Substitutions in an antibody Fv modelled against a HicA toxin

The target was a bacterial addiction module toxin of the HicA family: MPSINNISWKLFEKFVVHIGCVFVRQKGSHRMFFKSGLKQPIVIPCHSNKPLMPGVIRNNLKTLGMTPKEFLEIVRYL

The starting Fv had these variable domains: VH: EVQLVQSGAEVKKPGESLKISCKGSGYDFADKWIGWVRQMPGKGLEWMGIIDLDDSDTRYSPSFQGQVTISADKSISTAYLQWSSLKASDTAMYYCARLRIFNRSYKFWGQGTLVTVSS VL: DIQMTQSPSSLSASVGDRVTITCRASQSIGMAVNWYQQKPGKAPKLLIYAPRVLNSGVPSRFSGSGSGTDFTLTISSLQPEDFATYYCQQSFDLPITFGQGTKVEVK

The predicted pose of the binder on its target:
């Protein structure tokens, strides 16, 4: 059962690729993705096997213009 | 609640100019991309382009590039679709809709503006 | 540009029938498909996005599936209010493109 507290960076990266973002670059331990129309890139910390901080997820979802509920509904099918 | 209210129906002659509007209300703090979609009588949906209300970043379908102008006035949350010289083939229903950027879907639609161009 | 080809272009059905509409993309688009319902004189209504998620308020008799190039909208038991035209739309890239539509008519 997916929860915003239990999302790995690999799952989040899979999600952003799934919705059409493309990898731009990695800067240090941060992988950056972009999609035409976004106001800023999606930034994913990639150095830990622990779940992403919910704040990181929420900030990226705000950039994408989507709610946590919508995100979790999509992720459950990945 | 998000609402998109379009300007009223228009009856025009070929060669005339026209500017129709799409006023939004109830927007959340997410993206504010407004798209325009044409539907000719008895035909399907045609994507014309999108504009970001915040900075007027505008993207056109290749089929409509140079044929229309999409613009916005963010102070009144309004997008516009404009022709400098209408043709009879511009007769159609024109919808505005709010684009969700993450999945490029149109969840909220205006009621449509019927444009009739005839001699 | 990515072309979306729907089939059939129209069909006749009775209340209670299972209805299946397909959409094929001209290139792989992952799962980037949305589905709309449009009734005469009304704006389109978003039914399904990504391509399995029901939009809020959409009845569970509607379902979507597919990935890559082939996508399906299914109505498990057609209701009187489901007679309408249905459109698929790719969300993978700009320009946004729609299928040509599938009209579901009373038999």
């Amino acid at each position: 059962m997916p929860s915003i507290n239990n999302i790995s960076w690999k799952l989040f990266e899979k999600f952003v690729v799934h919705i059409g973002c493309v990898f731009v670059r990695q800067k240090g331990s941060h992988r950056m993705f972009f999609k035409s129309g976004l106001k800023q890139p999606i930034v994913i910390p990639c150095h830990s096997n622990k779940p992403l901080m919910p704040g990181v997820i929420r900030n990226n979802l705000k950039t994408l213009g989507m709610t946590p509920k919508e995100f979790l509904e999509i992720v459950r099918y990945l | 609640e998000v609402q998109l209210v379009q300007s009223g129906a228009e009856v025009k002659k070929p060669g005339e100019s026209l500017k129709i509007s799409c006023k939004g209300s109830g927007y959340d703090f997410a993206d504010k991309w407004i798209g325009w979609v044409r539907q000719m009588p008895g035909k399907g949906l045609e994507w014309m382009g999108i504009i970001d209300l915040d900075d007027s970043d505008t993207r056109y379908s290749p089929s409509f590039q140079g044929q229309v102008t999409i613009s916005a006035d963010k102070s009144i949350s309004t997008a516009y679709l404009q022709w400098s010289s209408l043709k009879a083939s511009d007769t159609a229903m024109y919808y505005c809709a709010r684009l969700r950027i993450f999945n490029r879907s149109y969840k909220f639609w205006g009621q449509g503006t019927l444009v009739t161009v005839s001699s | 540009d990515i072309q979306m080809t729907q089939s059939p272009s129209s069909l006749s059905a009775s209340v209670g029938d299972r209805v299946t509409i397909t959409c094929r993309a001209s290139q792989s688009i992952g799962m980037a498909v949305n589905w709309y319902q449009q009734k005469p004189g009304k704006a389109p209504k978003l039914l399904i996005y990504a391509p399995r998620v029901l939009n809020s308020g959409v009845p569970s008799r509607f379902s979507g599936s597919g990935s890559g190039t082939d996508f399906t909208l299914t109505i498990s038991s057609l209701q009187p209010e489901d007679f309408a035209t249905y459109y698929c739309q790719q969300s993978f890239d700009l320009p946004i493109t729609f299928g040509q539509g599938t009209k579901v008519e009373v038999k």

The site combined helical residues, including H18, I19, L64, E70, I74 and Y77, with loop residues, including K35 to K39, G65 and M66. Antibody residues carry HC (heavy chain) or LC (light chain), unprefixed residues are the target's, and numbering is sequential along each chain. All structures and binding outcomes were computed, not measured. Each mutant was compared with the parent, the best design up to that point.

The first mutant carried HC A30I, at a CDR-H1 alanine with no steady target contact. The predicted verdict was that binding held steady, so the parent was kept. The isoleucine reached G65, but touching a glycine probably buried too little surface to matter.

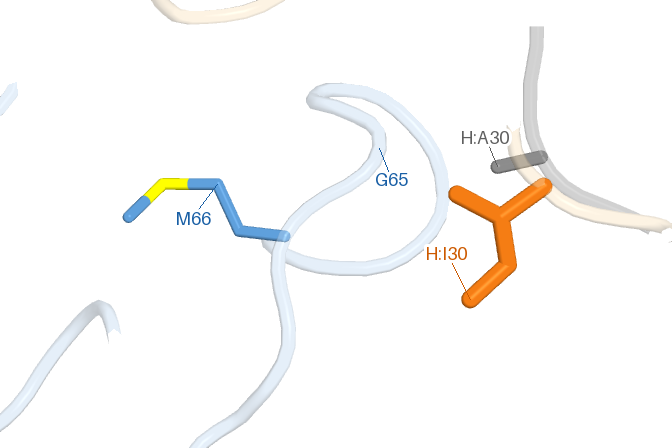
HC A30I near target G65 and M66, with the old side chain gray, the new one orange and target residues blue. Throughout, dashed lines are the polar contacts of just the one model drawn; the text follows the consensus of the predictions, so the two can differ.

HC F102T replaced a CDR-H3 phenylalanine that lay against L64, M66, E70 and I74 and hydrogen-bonded to K35 through its backbone. In the model, this appeared to compromise binding. The mutant could not be placed confidently, plausibly because a small, polar threonine cannot cover a largely hydrophobic patch as a ring does.

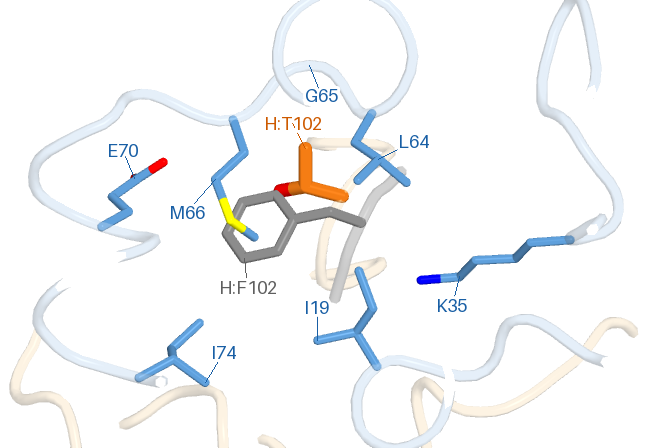
HC F102T with target K35, L64, M66, E70 and I74.

LC R52Y changed a CDR-L2 arginine resting on Y77. Predicted binding stayed put, and so did the parent. Tyrosine kept that contact and added H18, suggesting that either large side chain could serve here.

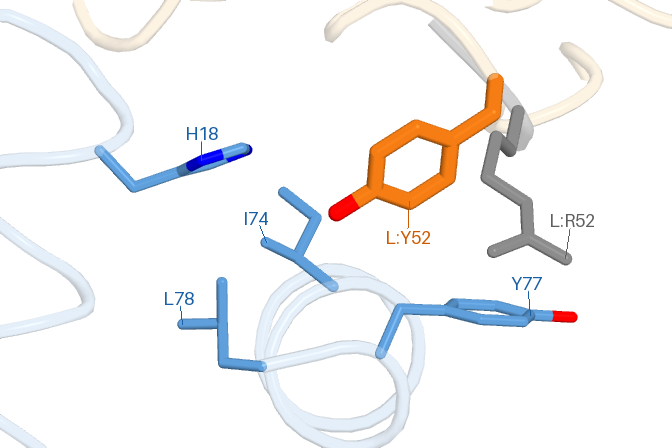
LC R52Y with target H18 and Y77.

HC R100N altered a CDR-H3 arginine that formed a salt bridge with E70 and a hydrogen bond to the G65 backbone. The computed verdict was weaker binding. No reliable pose emerged, but the short, neutral asparagine probably lacked the reach and charge to serve both partners.

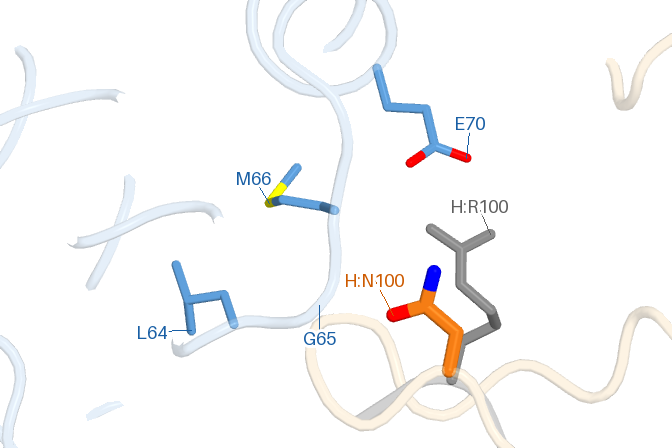
HC R100N, laid onto the parent's pose, with target G65 and E70.

The next mutant combined HC R100F, HC F102L and LC A50Q, changing the arginine paired with E70, the ring beside L64 and M66, and an alanine against I74. By prediction, the set compromised binding. The pose was uncertain and no single substitution could be blamed, although the arginine's charge was again gone.

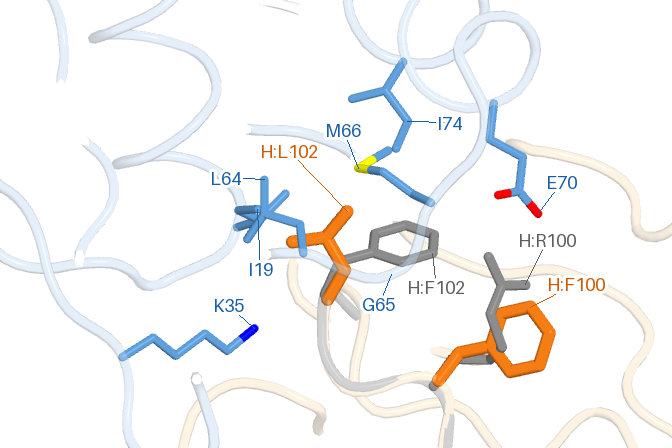
HC R100F and HC F102L, laid onto the parent's pose, with target L64, G65, M66, E70 and I74.

HC R59Q replaced a CDR-H2 arginine hydrogen-bonded to S36. Expected binding changed little, and the parent remained. That hinted that the arginine was dispensable, but the mutant's pose was too doubtful to show whether glutamine took over the bond.

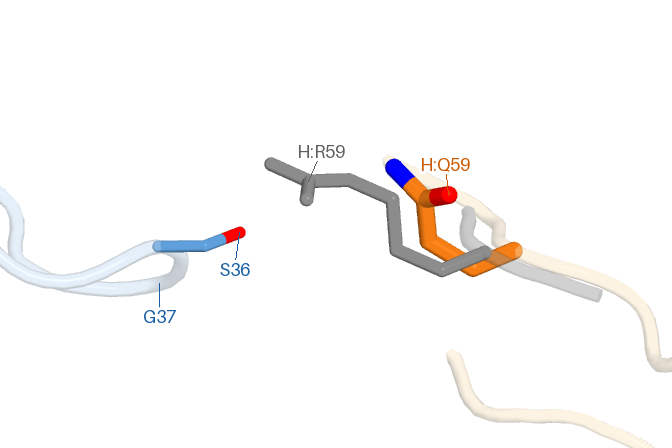
HC R59Q with target S36 and G37.

HC D52H, HC R100Y and LC Y49R came together. The aspartate had no steady contact, the arginine held G65 and E70, and the framework tyrosine grazed E70 and I74. The modelled verdict was that binding worsened. Without a trustworthy pose the cause stayed open, though losing the E70 salt bridge was again a candidate.

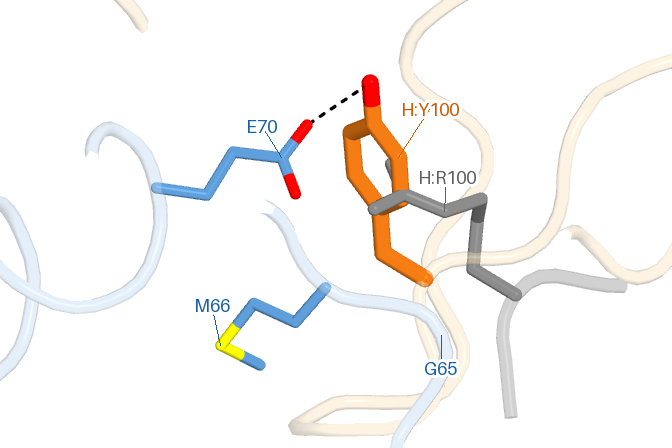
HC R100Y with target G65, M66 and E70.

LC M31I changed a CDR-L1 methionine that touched H18. In the model it appeared to boost binding, and this mutant became the parent. Isoleucine contacted H18, I19 and L78 and made a backbone-to-backbone hydrogen bond with H18. LC F92 also reached G20, while HC F102 lost contact with E70. The stiffer, branched side chain probably seated the loop more snugly against the helix.

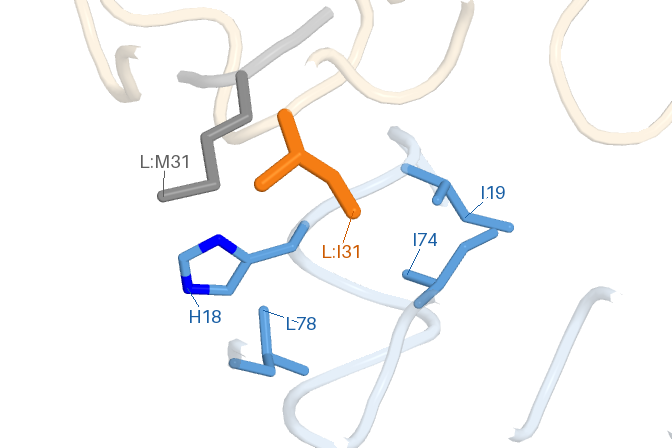
LC M31I with target H18, I19 and L78.

LC L94K replaced a CDR-L3 leucine that only brushed S36. Predicted binding went down. Lysine also just brushed S36, and HC R104 lost its contact with K35 and its hydrogen bond to the S36 backbone. Another positive charge near HC R104 and K35 may have been unwelcome.

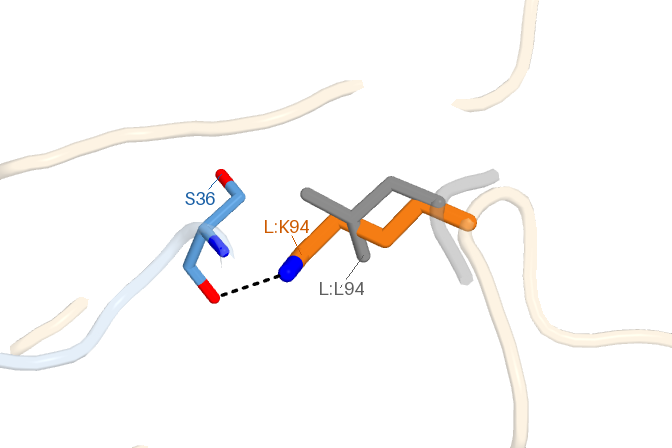
LC L94K with target S36.

HC D52F, HC N103V and HC R104D were made together. In this parent the aspartate formed a salt bridge with K39 and the asparagine grazed K35. The arginine bonded to the S36 backbone but lay against the like-charged K35. The predicted verdict was improved binding, and all three were carried forward. HC F52 lay along K39, whose salt bridge passed to HC D57. HC V103 lightly touched I19, K35, L38 and L64, while HC D104 had no steady contact. LC A32 gained I19 and LC Y49 gained I74, but HC R59, HC I101 and HC F102 each lost a contact with the K35 to G37 stretch. Relief of charge repulsion was a plausible contributor, though no substitution was isolated.

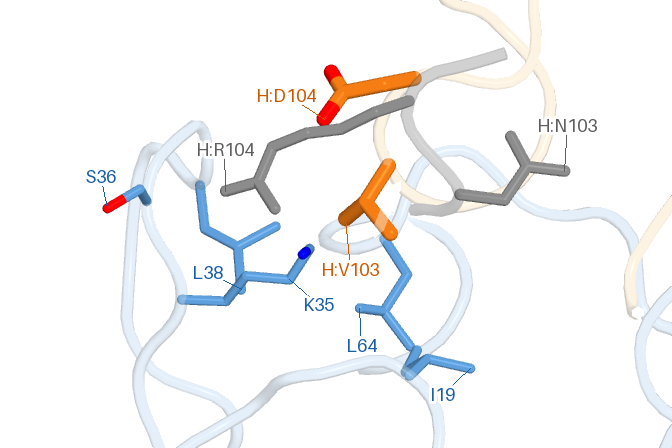
HC N103V and HC R104D with target I19, K35, S36, L38 and L64.

LC S91G was paired with LC L94K. The serine's backbone bonded to K35, and the leucine now rested on S36. In the model the pair appeared to boost binding greatly, giving a new parent. Glycine kept the K35 bond, and lysine hydrogen-bonded to the S36 backbone. HC R59 regained S36 and HC I101 regained K35 and G37, while LC F92 lost a bond to K35 and LC Y49 left I74. The lysine that had fared poorly alone may have suited a neighborhood without HC R104, or glycine may have let the loop settle closer. This mutant could not separate the two ideas.

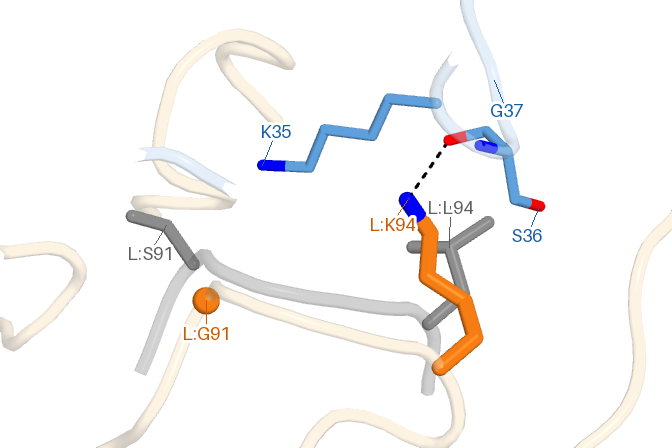
LC S91G and LC L94K with target K35, S36 and G37.

HC D57T and LC R52L replaced the aspartate paired with K39 and the arginine on Y77. Computed binding went down. Leucine still touched Y77, but threonine scarcely reached K39. Contacts also vanished between HC W33 and K39, HC F102 and E70, and LC I31 and F15. The missing salt bridge was the likelier cause, though neither substitution was tried alone.

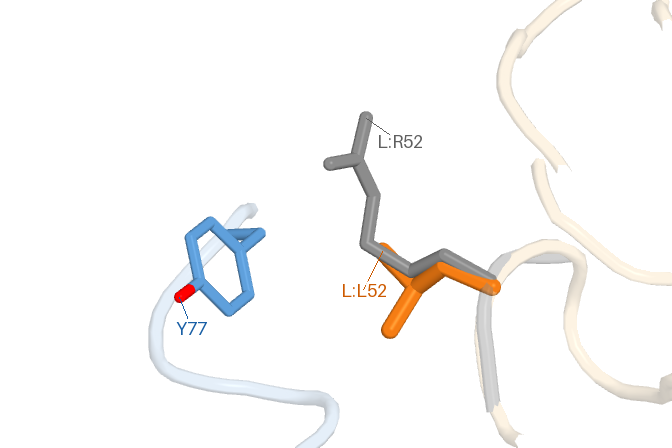
LC R52L with target Y77.

HC V103G and HC D104S changed a valine that by now sat against I19 and an aspartate that now formed a salt bridge with K35. The predicted verdict was much weaker binding. Both new residues merely skimmed K35. HC I101 and HC F102 lost their backbone bonds to it, and HC W33 left K39, although HC F102 gained a backbone bond with L64. Removing a hydrophobic contact and a charge while adding flexibility probably unsettled CDR-H3.

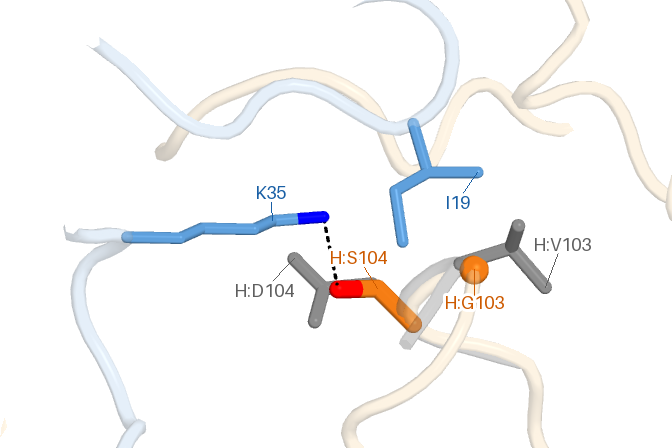
HC V103G and HC D104S with target I19 and K35.

HC V103T and LC I31Y altered the valine on I19 and the isoleucine that contacted F15, H18, I19 and L78. By prediction, the pair compromised binding. Threonine still touched I19. Tyrosine kept H18 and L78, added I74 and bonded to the Y77 backbone, but gave up F15 and I19. Both substitutions brought a hydroxyl to a greasy surface, which may have preferred aliphatic partners.

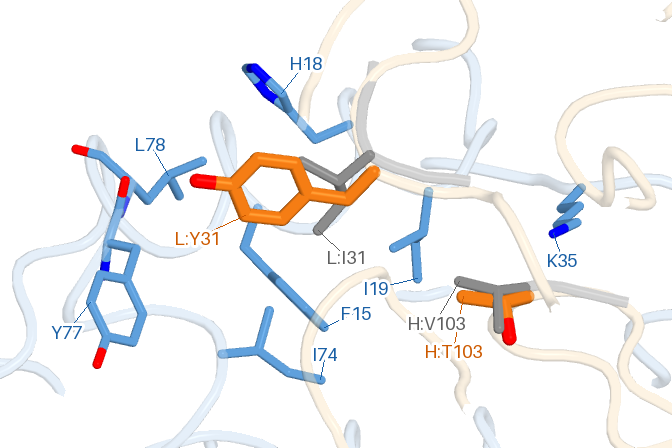
HC V103T and LC I31Y with target F15, H18, I19, I74, Y77 and L78.

LC V53P and LC G91F replaced a valine against E73 and I74 and the glycine bonded to K35. Expected binding went down. Both positions kept their contacts, and the new ring reached I19. However, HC I101 and HC F102 lost their backbone bonds to K35, and HC W33 lost its bond to the G37 backbone, despite new packing by HC F102 and LC Y49. The ring may have crowded the target loop, though proline could also have contributed.

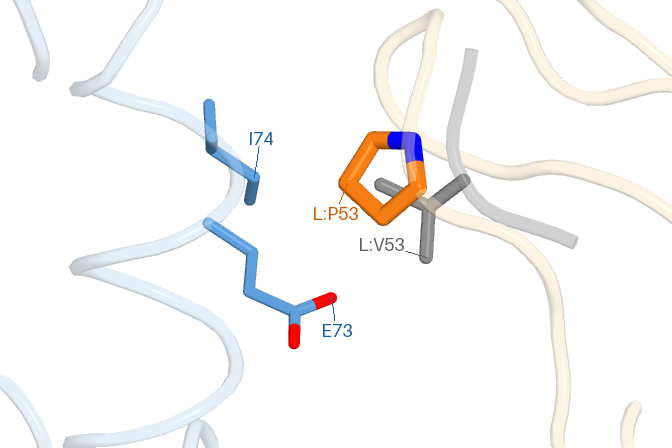
LC V53P with target E73 and I74.

HC R100G and LC K94L removed the arginine holding G65 and E70 and the lysine bonded to S36. The modelled verdict was far weaker binding. Glycine hardly touched G65, M66 and E70, and leucine met S36 without a hydrogen bond. HC R59 and HC I101 lost their hold on the K35 to G37 stretch, while LC Y49, LC F92 and LC D93 gained contacts. Losing the arginine fitted the earlier declines, but the lysine's share was unknown.

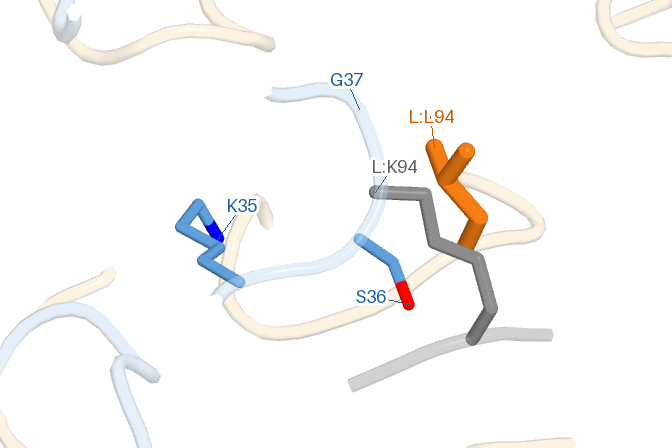
LC K94L with target K35, S36 and G37.

The best design was therefore the parent carrying HC D52F, HC N103V, HC R104D, LC M31I, LC S91G and LC L94K. It had a confidently modelled interface and was predicted to bind far better than the starting Fv: VH: EVQLVQSGAEVKKPGESLKISCKGSGYDFADKWIGWVRQMPGKGLEWMGIIFLDDSDTRYSPSFQGQVTISADKSISTAYLQWSSLKASDTAMYYCARLRIFVDSYKFWGQGTLVTVSS VL: DIQMTQSPSSLSASVGDRVTITCRASQSIGIAVNWYQQKPGKAPKLLIYAPRVLNSGVPSRFSGSGSGTDFTLTISSLQPEDFATYYCQQGFDKPITFGQGTKVEVK

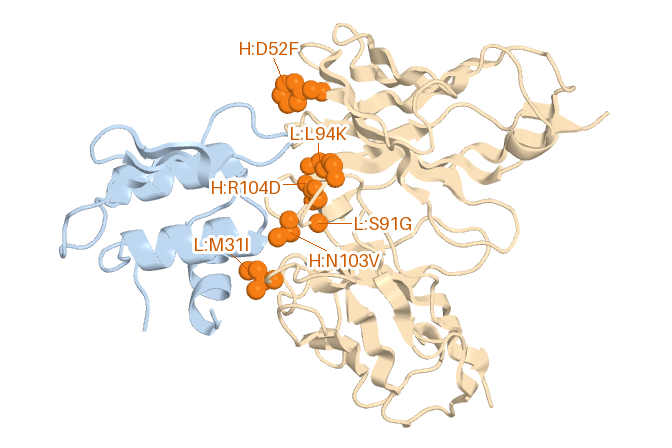
The final complex, with the target pale blue, the Fv pale orange and side chains that differ from the start as orange spheres.

For this target, the predictions favored arginine at HC 100 to engage E70 and G65, and phenylalanine at HC 102 to cover L64, M66 and I74. They favored branched aliphatic residues around I19, most clearly isoleucine at LC 31 and probably valine at HC 103. With less certainty, because these were changed only in combinations, they favored aspartates at HC 104 and HC 57 opposite K35 and K39, and glycine at LC 91 together with lysine at LC 94. The modelled results argued against replacing HC R100, shrinking the CDR-H3 side chains, crowding positive charge near K35, or trading backbone hydrogen bonds to K35 for extra packing.